# Designing a minibinder for the sulfurtransferase GlpE

The binder covers a mostly helical surface of the thiosulfate sulfurtransferase GlpE from Eubacteriales. Two helical stretches present nonpolar side chains among polar and charged ones, with loops at the margins. Our starting point is an 82-residue minibinder with four helices.

Target sequence: MSITSLNSNTVKLMIEENQFDLIIDLRTEDNYEKGHLQGAINIPINQIPDKIDFLNSYKDKKILLYCGIGSQSKSACKVLALNGFEYLYSLYKGIKDYKYSLEY

Starting binder: NEEEEELEEEIIEGLFLGLLIVQAMKRGILSEEDVKKILSKASKGEREVAEMVLNMFRKSKNPDKLFNKVLKMAEEMEEKLQ

The two are predicted to dock like this:
């Protein structure tokens, strides 16, 4: 089990190389619709426990979690790691400092 | 500046950690033993805030209303740092 904090450049390169099996935007739906990382799905952090059955199919896969400033993703990673998720990644400082192209 | 932002980020982390633990326990995803393990790995400030949140929920007569209030507060604090 690992939690790895990645800077924006590394996340961009890993996205371009399709190295994440799942990318989760923990922000509100409104923020997600205003721009999100390429390939990200939206699961607001307060809904993470509700989606645990879906997430369990990714326990042995590489999951990137991110939020606005990095705080939510750190918290989510801690809970998921205890539940046996093996390869967790967090975007350092969140999407606010991500200066690469976004999806809409 | 940087030190103040890091302290505020730690508080926000603790708020979200506490909220997530409350929901995960309600869903049966985390046991009391699991919660102790998570908190022991958190920073001191993050742990203190998360424990404050958990204590508020243990005493609450209306946990759904409390959850929405704490969530809104955490989101507003986060928005000010963006």
């Amino acid at each position: 089990m690992s939690i790895t904090s990645l800077n924006s450049n590394t996340v961009k390169l890993m996205i371009e190389e399709n190295q994440f099996d799942l990318i989760i935007d923990l922000r509100t739906e409104d923020n997600y619709e205003k721009g999100h990382l390429q390939g990200a799905i939206n699961i607001p952090i307060n809904q993470i426990p509700d989606k645990i059955d879906f997430l369990n199919s990714y326990k042995d896969k590489k999951i990137l979690l991110y939020c606005g400033i990095g705080s939510q993703s750190k918290s989510a990673c801690k809970v998921l790691a205890l539940n046996g998720f093996e390869y967790l990644y967090s975007l350092y400082k969140g999407i606010k400092d991500y200066k690469y192209s976004l999806e809409y | 500046n940087e030190e103040e932002e890091e302290l505020e980020e730690e508080i926000i982390e603790g708020l979200f950690l506490g909220l997530l633990i409350v929901q995960a326990m309600k869903r049966g995803i985390l046991s009391e033993e699991d919660v102790k393990k998570i908190l022991s790995k958190a920073s001191k400030g993050e742990r203190e805030v998360a424990e404050m949140v958990l204590n508020m929920f243990r005493k609450s007569k209306n946990p759904d209303k409390l959850f929405n209030k704490v969530l809104k507060m955490a989101e507003e604090m986060e928005e000010k740092l963006q």

All structures and binding outcomes here come from computation, with no experimental measurement behind them. Each design mutates the running best, initially the starting binder, and is compared with it.

## 1. p.Arg27His + p.Leu71Ser

Binder Arg27, in helix 1, rests on target Pro49 and forms a salt bridge with Asp50, while binder Leu71, in helix 4, grazes target Asn46. The variant is predicted to lose affinity and is set aside.

His27 touches both of arginine's partners and hydrogen-bonds to Asp50, but the serine has no stable contact. Losing the charge pair may matter, though either mutation could be responsible.

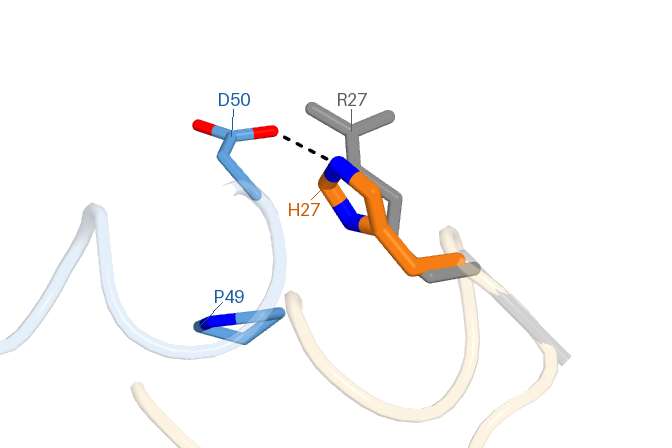
Close-up of p.Arg27His with target Pro49 and Asp50, showing the old side chain in gray, the new one in orange and target residues in blue. Each close-up shows one of several predicted models, with close polar atoms joined by dashes; some don't hold up in repeat predictions, and the text doesn't count them.

## 2. p.Glu78Met + p.Leu81Gln

In binder helix 4, Glu78 lies against target Ile69 and Gln72, hydrogen-bonding to the latter. Binder Leu81 also touches Ile69 and makes a backbone hydrogen bond with target Lys96. With both mutations, the binder is expected to bind far more loosely.

No reliable pose emerges, so we cannot inspect the new contacts. Removing a polar partner and a nonpolar contact together may unsettle this end of the interface.

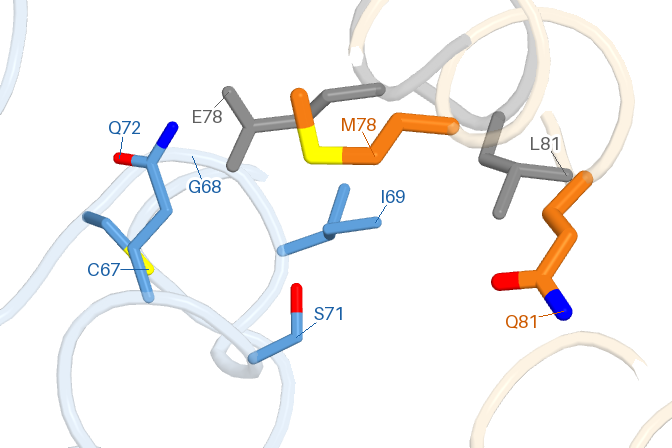
The p.Glu78Met + p.Leu81Gln sites near target Ile69, Ser71 and Gln72.

## 3. p.Phe16Ile

Binder Phe16, in helix 1, presses against target Ile45 and Gln72. Isoleucine here is modelled as an affinity-reducing change.

Ile16 keeps both partners and adds target Ser75, but binder Leu20, Ile29 and Leu30 each lose a contact. A short, branched side chain probably seats the helix less well than a flat ring.

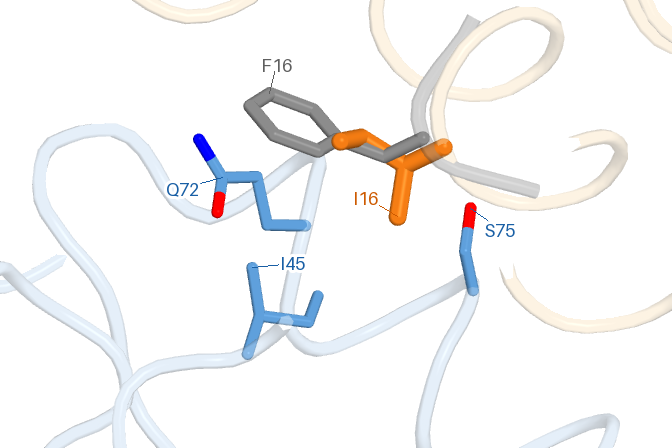
The p.Phe16Ile mutation with target Ile45, Gln72 and Ser75.

## 4. p.Phe16Gln

The same ring, against target Ile45 and Gln72, now becomes an amide. Once glutamine is introduced, the predicted interaction weakens sharply.

Gln16 retains only Gln72, and binder Ile12, Glu13 and Leu17 lose contacts with target Ser71 or Ser75, despite gains further along the chain. A flexible polar group is likely a poor cover for nonpolar Ile45.

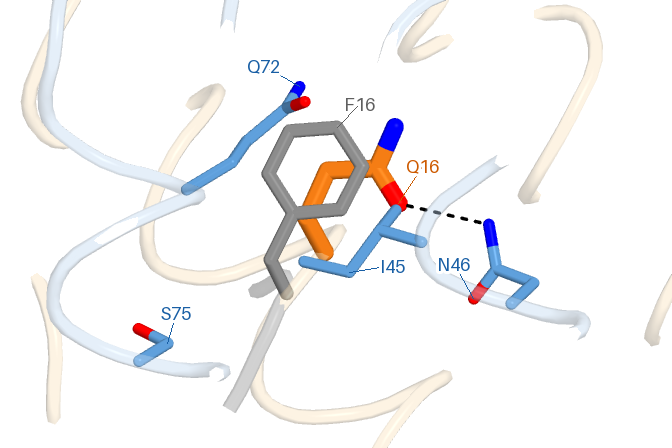
The p.Phe16Gln mutation with target Ile45, Asn46, Gln72 and Ser75.

## 5. p.Leu20Ile + p.Ile29Ala

Binder Leu20, in helix 1, sits among target Ile45, Ile48, Pro49, Ala76 and Val79. Binder Ile29, in the following loop, covers target Pro49 and Ile52. Basically, the pair pushes predicted binding steeply downward.

Ile20 gains target Ser75 but misses Ile48 and Pro49, and Ala29 merely brushes target Asn83. Both mutations uncover parts of the hydrophobic patch, which plausibly explains the loss.

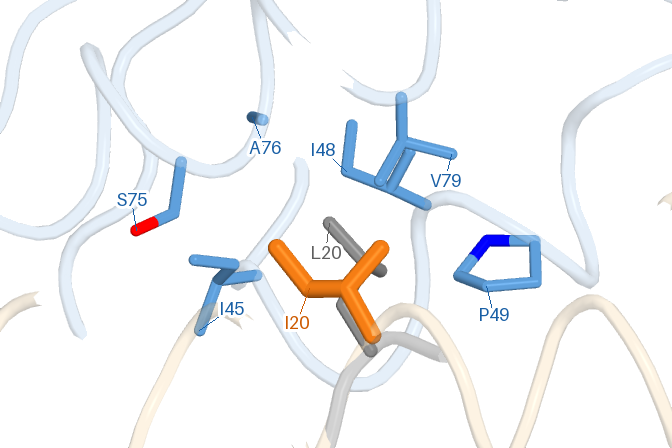
The p.Leu20Ile mutation among target Ile45, Ile48, Pro49, Ser75, Ala76 and Val79.

## 6. p.Ser43Gly + p.Met52Lys

Neither binder Ser43, in a loop, nor Met52, in helix 3, has a lasting target contact. The variant is expected to roughly keep the affinity of the running best.

The replacements also stay off the target, which probably accounts for the small effect. The starting binder remains the running best.

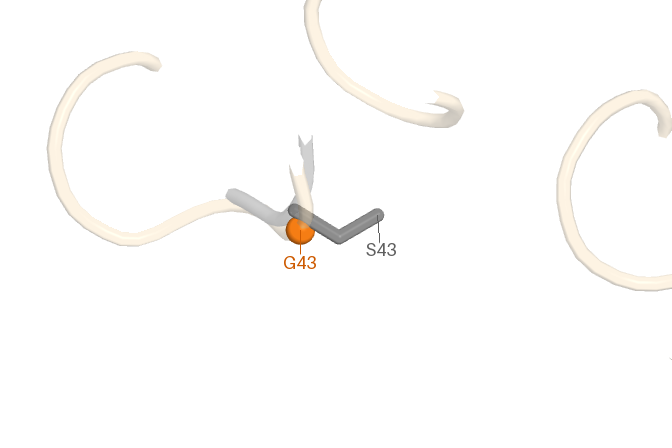
The p.Ser43Gly mutation, with no target residue near enough to draw.

## 7. p.Glu75Tyr

Binder Glu75, in helix 4, only skims Thr28 in a target loop. With tyrosine in its place, the binder is predicted to bind more tightly, and this design becomes the running best.

Tyr75 settles against Thr28, while binder Leu20 trades target Ile48 for Ser75. The broad ring presumably buries surface that a charged, water-seeking glutamate leaves open.

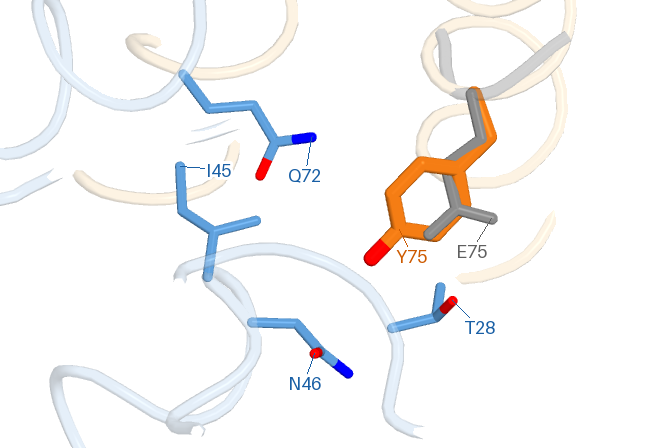
The p.Glu75Tyr mutation with target Thr28, Ile45, Asn46 and Gln72.

## 8. p.Leu20Met

Binder Leu20 now contacts target Ile45, Pro49, Ser75, Ala76 and Val79. Methionine is computed to be an affinity-reducing change, so leucine stays.

Met20 reaches target Ile48 but gives up Pro49 and Ser75. As isoleucine also misses Pro49, the forked tip of leucine seems the best fit of the three.

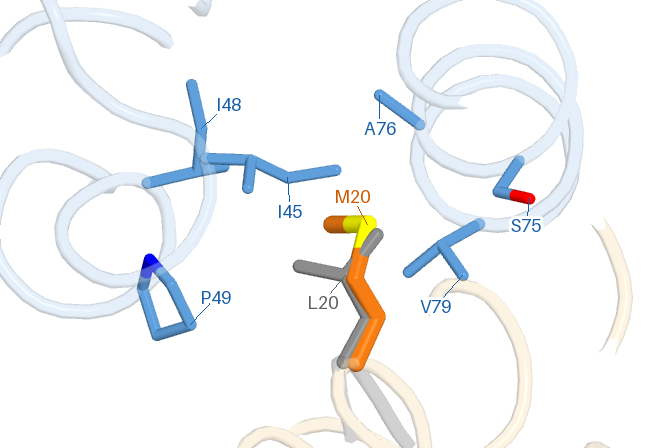
The p.Leu20Met mutation among target Ile45, Ile48, Pro49, Ser75, Ala76 and Val79.

## 9. p.Phe16Leu + p.Leu81Trp

Binder Phe16 covers target Ile45 and Gln72, and binder Leu81 leans on target Ile69. Once both are replaced, the modelled interaction weakens greatly.

The complex has no dependable pose. Removing the ring at position 16 is already costly in designs 3 and 4, and a bulky tryptophan could add crowding, but we cannot separate the effects.

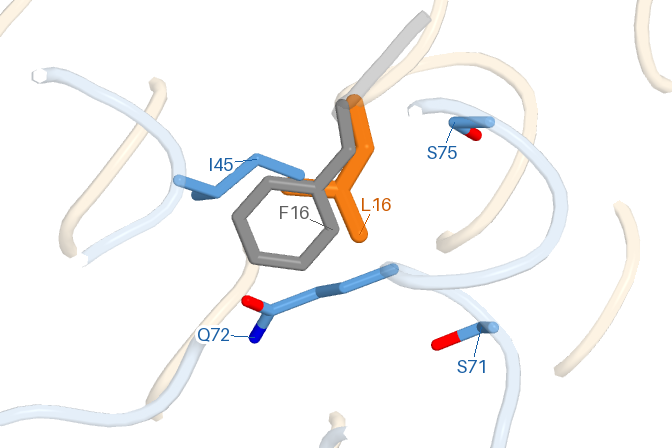
The p.Phe16Leu mutation near target Ile45, Ser71, Gln72 and Ser75.

## 10. p.Phe16Tyr + p.Ala24Leu

Both sites lie in binder helix 1, where Phe16 meets target Ile45 and Gln72 and Ala24 hardly reaches target Pro49. Together, the mutations push predicted binding upward, and both join Tyr75 in the running best.

Tyr16 preserves the ring's contacts and adds a hydrogen bond to Gln72. Leu24 spreads over target Pro49, Ile52 and Val79, and binder Leu20 regains target Ile48. The new bond and fuller hydrophobic cover may both help, apparently outweighing contacts lost by binder Gln23 and Ile29.

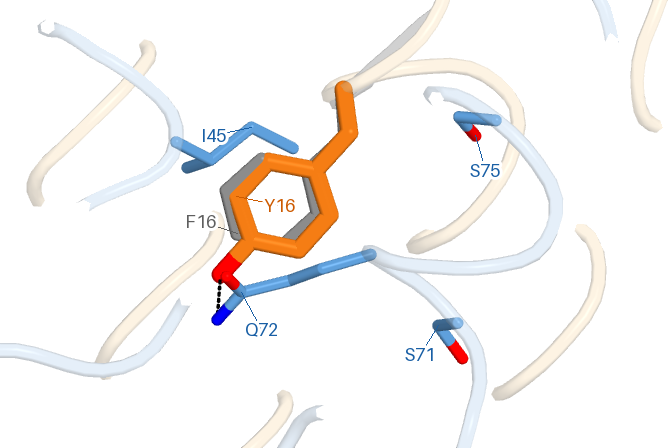
The p.Phe16Tyr mutation with target Ile45, Ser71, Gln72 and Ser75.

## 11. p.Leu24Ile + p.Lys41Ser

Binder Leu24 spans target Pro49, Ile52 and Val79, while binder Lys41, in helix 2, just brushes target Lys78. This variant is predicted to lose affinity.

Ile24 no longer reaches Ile52, and Ser41 is as marginal as the lysine. Isoleucine's shorter reach is the likelier cause, though it is not tested alone.

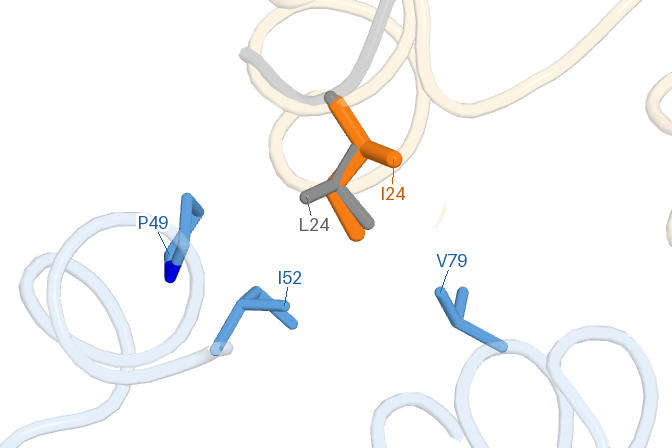
The p.Leu24Ile mutation with target Pro49, Ile52 and Val79.

## 12. p.Glu78Leu

Binder Glu78 touches target Ile69 and both touches and hydrogen-bonds to Gln72. With leucine substituted, the binder is expected to bind much more loosely.

Leu78 keeps both neighbors but cannot make the hydrogen bond, and binder Gln82 slips off Ile69. This single mutation suggests that target Gln72 needs a polar partner here.

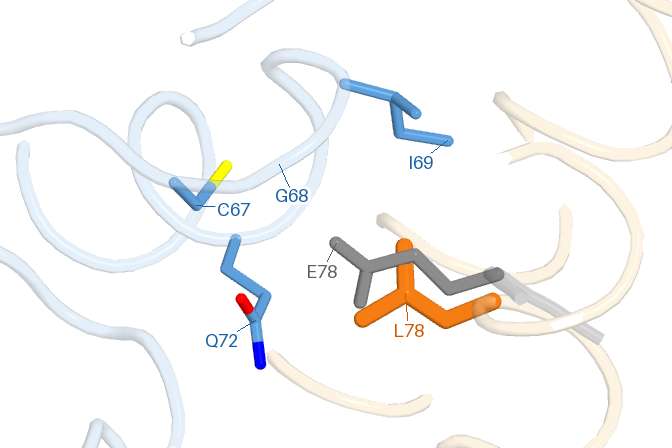
The p.Glu78Leu mutation with target Cys67, Gly68, Ile69 and Gln72.

## 13. p.Asn62Glu + p.Phe67Glu

Binder Asn62 is a loop residue with no regular target contact, and binder Phe67, in helix 4, rests on target Asn46. The pair is modelled as essentially affinity-neutral and is not carried forward.

Neither glutamate engages the target. The ring's contact with polar Asn46 therefore seems to contribute little.

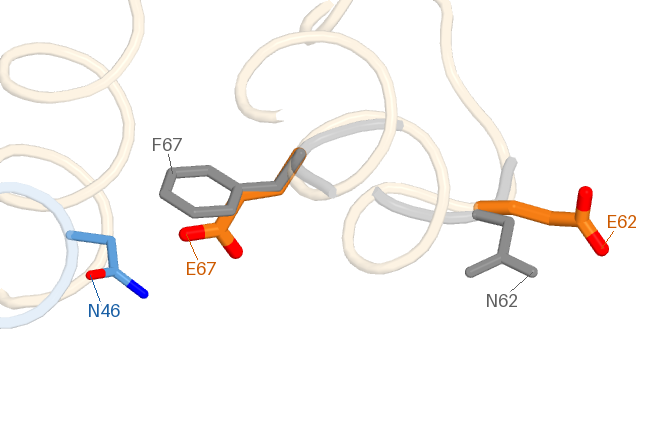
The p.Asn62Glu + p.Phe67Glu sites, with target Asn46.

## 14. p.Lys41Gln + p.Lys69Glu

Binder Lys41 grazes target Lys78, and binder Lys69, in helix 4, makes no persistent contact. Once both mutations are introduced, the predicted interaction persists almost unaltered, and the running best stays.

Gln41 still only grazes the lysine, and Glu69 remains unengaged. Charge at these peripheral positions appears to matter little.

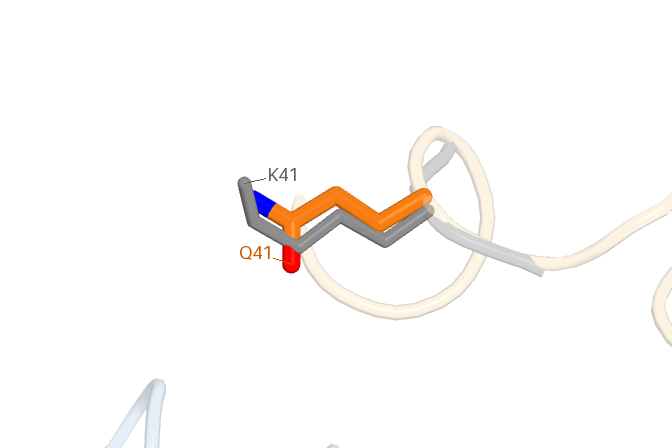
The p.Lys41Gln mutation, with no target residue close enough to show.

## 15. p.Leu30Ser + p.Tyr75Asn

Binder Leu30, in a loop, now lightly touches target Leu82 and Asn83, while binder Tyr75 rests on target Thr28. The pair drives predicted binding far downward.

Ser30 barely meets Asn83, and Asn75 leaves Thr28 for a glancing contact with target Gln72. Binder Ile29 and Ile38 also lose target Ile52 and Val79, respectively. Design 7 suggests that losing the ring matters, and the serine may loosen the hydrophobic cover.

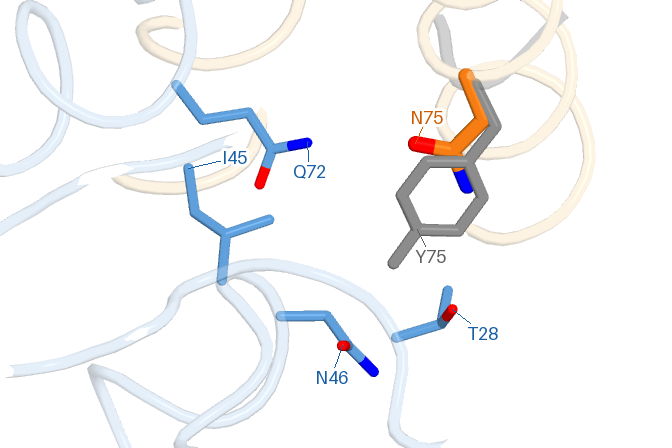
The p.Tyr75Asn mutation with target Thr28, Ile45, Asn46 and Gln72.

## 16. p.Leu30Phe + p.Gln82His

Binder Leu30 skims target Leu82 and Asn83, and the binder's terminal Gln82 lies on target Ile69. The variant is expected to lose affinity.

Phe30 packs against target Val79 and Leu82, His82 moves to target Lys96, and binder Leu17 loses target Ser75. The lost contacts may outweigh the new ones, but the structure gives no clear explanation.

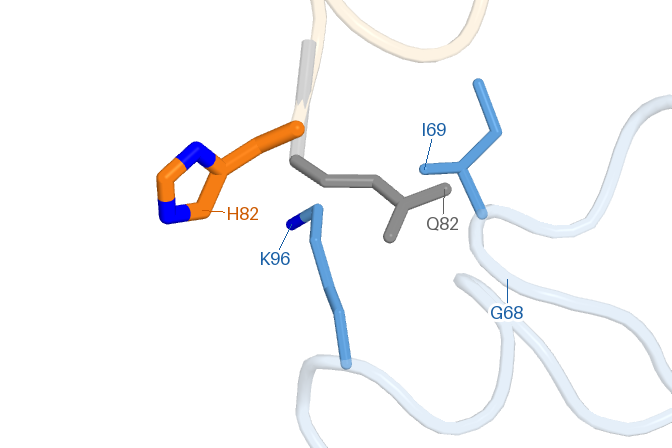
The p.Gln82His mutation with target Gly68, Ile69 and Lys96.

## 17. p.Glu13Arg

Binder Glu13, in helix 1, touches target Ser71, forms a salt bridge with Lys74 and has a backbone hydrogen bond with Ser75. With arginine here, the binder is predicted to bind about as before, and the mutation is not kept.

Arg13 preserves the packing and the backbone bond while placing positive charge near target Lys74 and Lys78. The salt bridge is apparently dispensable, perhaps because water screens these charges.

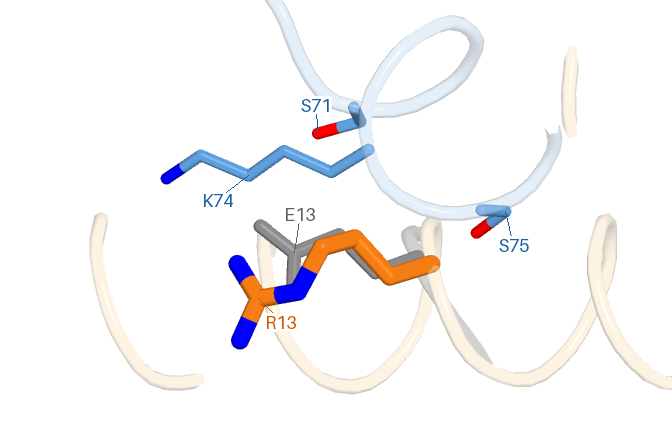
The p.Glu13Arg mutation with target Ser71, Lys74 and Ser75.

## 18. p.Ile12Glu

Binder Ile12, in helix 1, sits against target Ser71. Glutamate is computed to be an affinity-reducing change.

Glu12 keeps that contact and adds a hydrogen bond to the serine. The bond probably fails to repay the cost of partly removing a carboxylate from water.

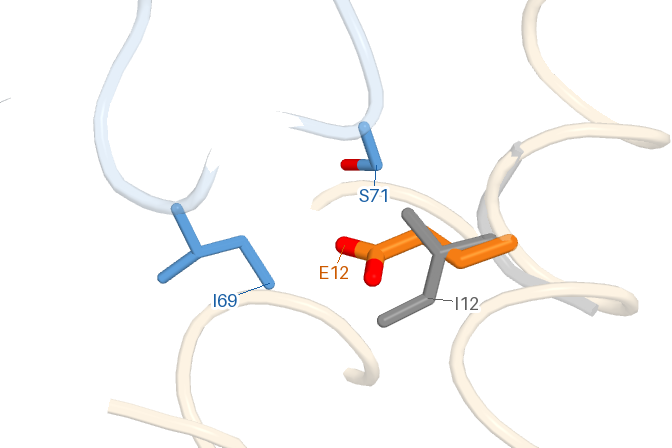
The p.Ile12Glu mutation with target Ile69 and Ser71.

## 19. p.Glu46Arg + p.Glu78Asp

Binder Glu46, in helix 3, forms a salt bridge with target Lys78, and binder Glu78 engages target Ile69 and Gln72. Once both mutations are introduced, the predicted interaction weakens markedly.

Arg46 faces the like charges of target Lys74 and Lys78, and binder Glu13 switches its salt bridge from the first to the second. Asp78 retains Ile69 but falls short of Gln72. That loss echoes design 12, although repulsion may contribute too.

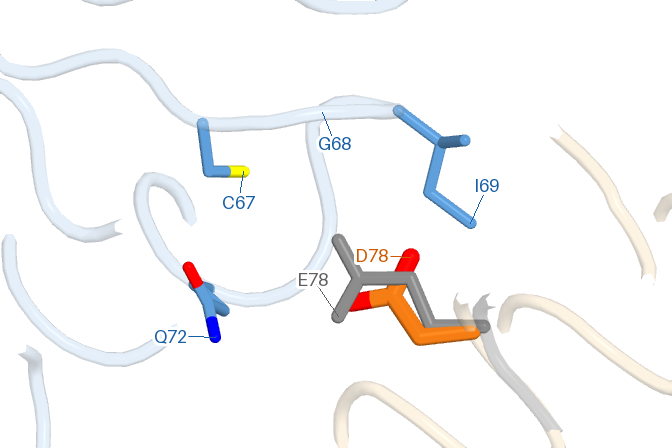
The p.Glu78Asp mutation with target Cys67, Gly68, Ile69 and Gln72.

## What this target wants from a binder

The overall best is design 10, carrying p.Phe16Tyr + p.Ala24Leu + p.Glu75Tyr. Its interface is modelled with confidence, and its predicted binding is far better than that of the start.

Final binder: NEEEEELEEEIIEGLYLGLLIVQLMKRGILSEEDVKKILSKASKGEREVAEMVLNMFRKSKNPDKLFNKVLKMAYEMEEKLQ

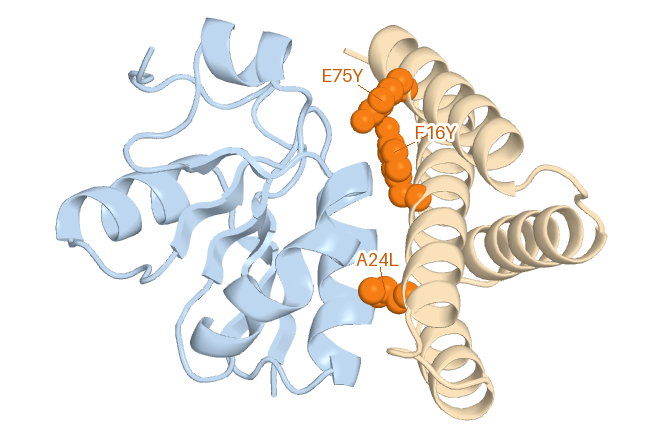
The whole final complex, with the target in pale blue, the binder in pale orange and side chains that differ from the start as orange spheres.

The predictions favor close nonpolar cover of the target patch formed by Ile45, Ile48, Pro49, Ile52, Ala76 and Val79. Leucines at binder positions 20 and 24 supply it, flanked by Ile29 and Ile38. They also favor an aromatic ring at binder position 16, against target Ile45 and Gln72, and a tyrosine at 75, against target Thr28.

Target Gln72 appears to want hydrogen-bonding partners, above all binder Glu78 with its full reach. Binder Ile12 is preferred over glutamate. Arg27, Glu46 and Leu81 are worth keeping, though they are only mutated alongside other residues.

The predictions argue against removing the ring at binder position 16, reshaping or shrinking the hydrophobic side chains over the patch, and making position 78 nonpolar or shorter. They leave more freedom at binder positions 13, 41, 43, 52, 62, 67 and 69.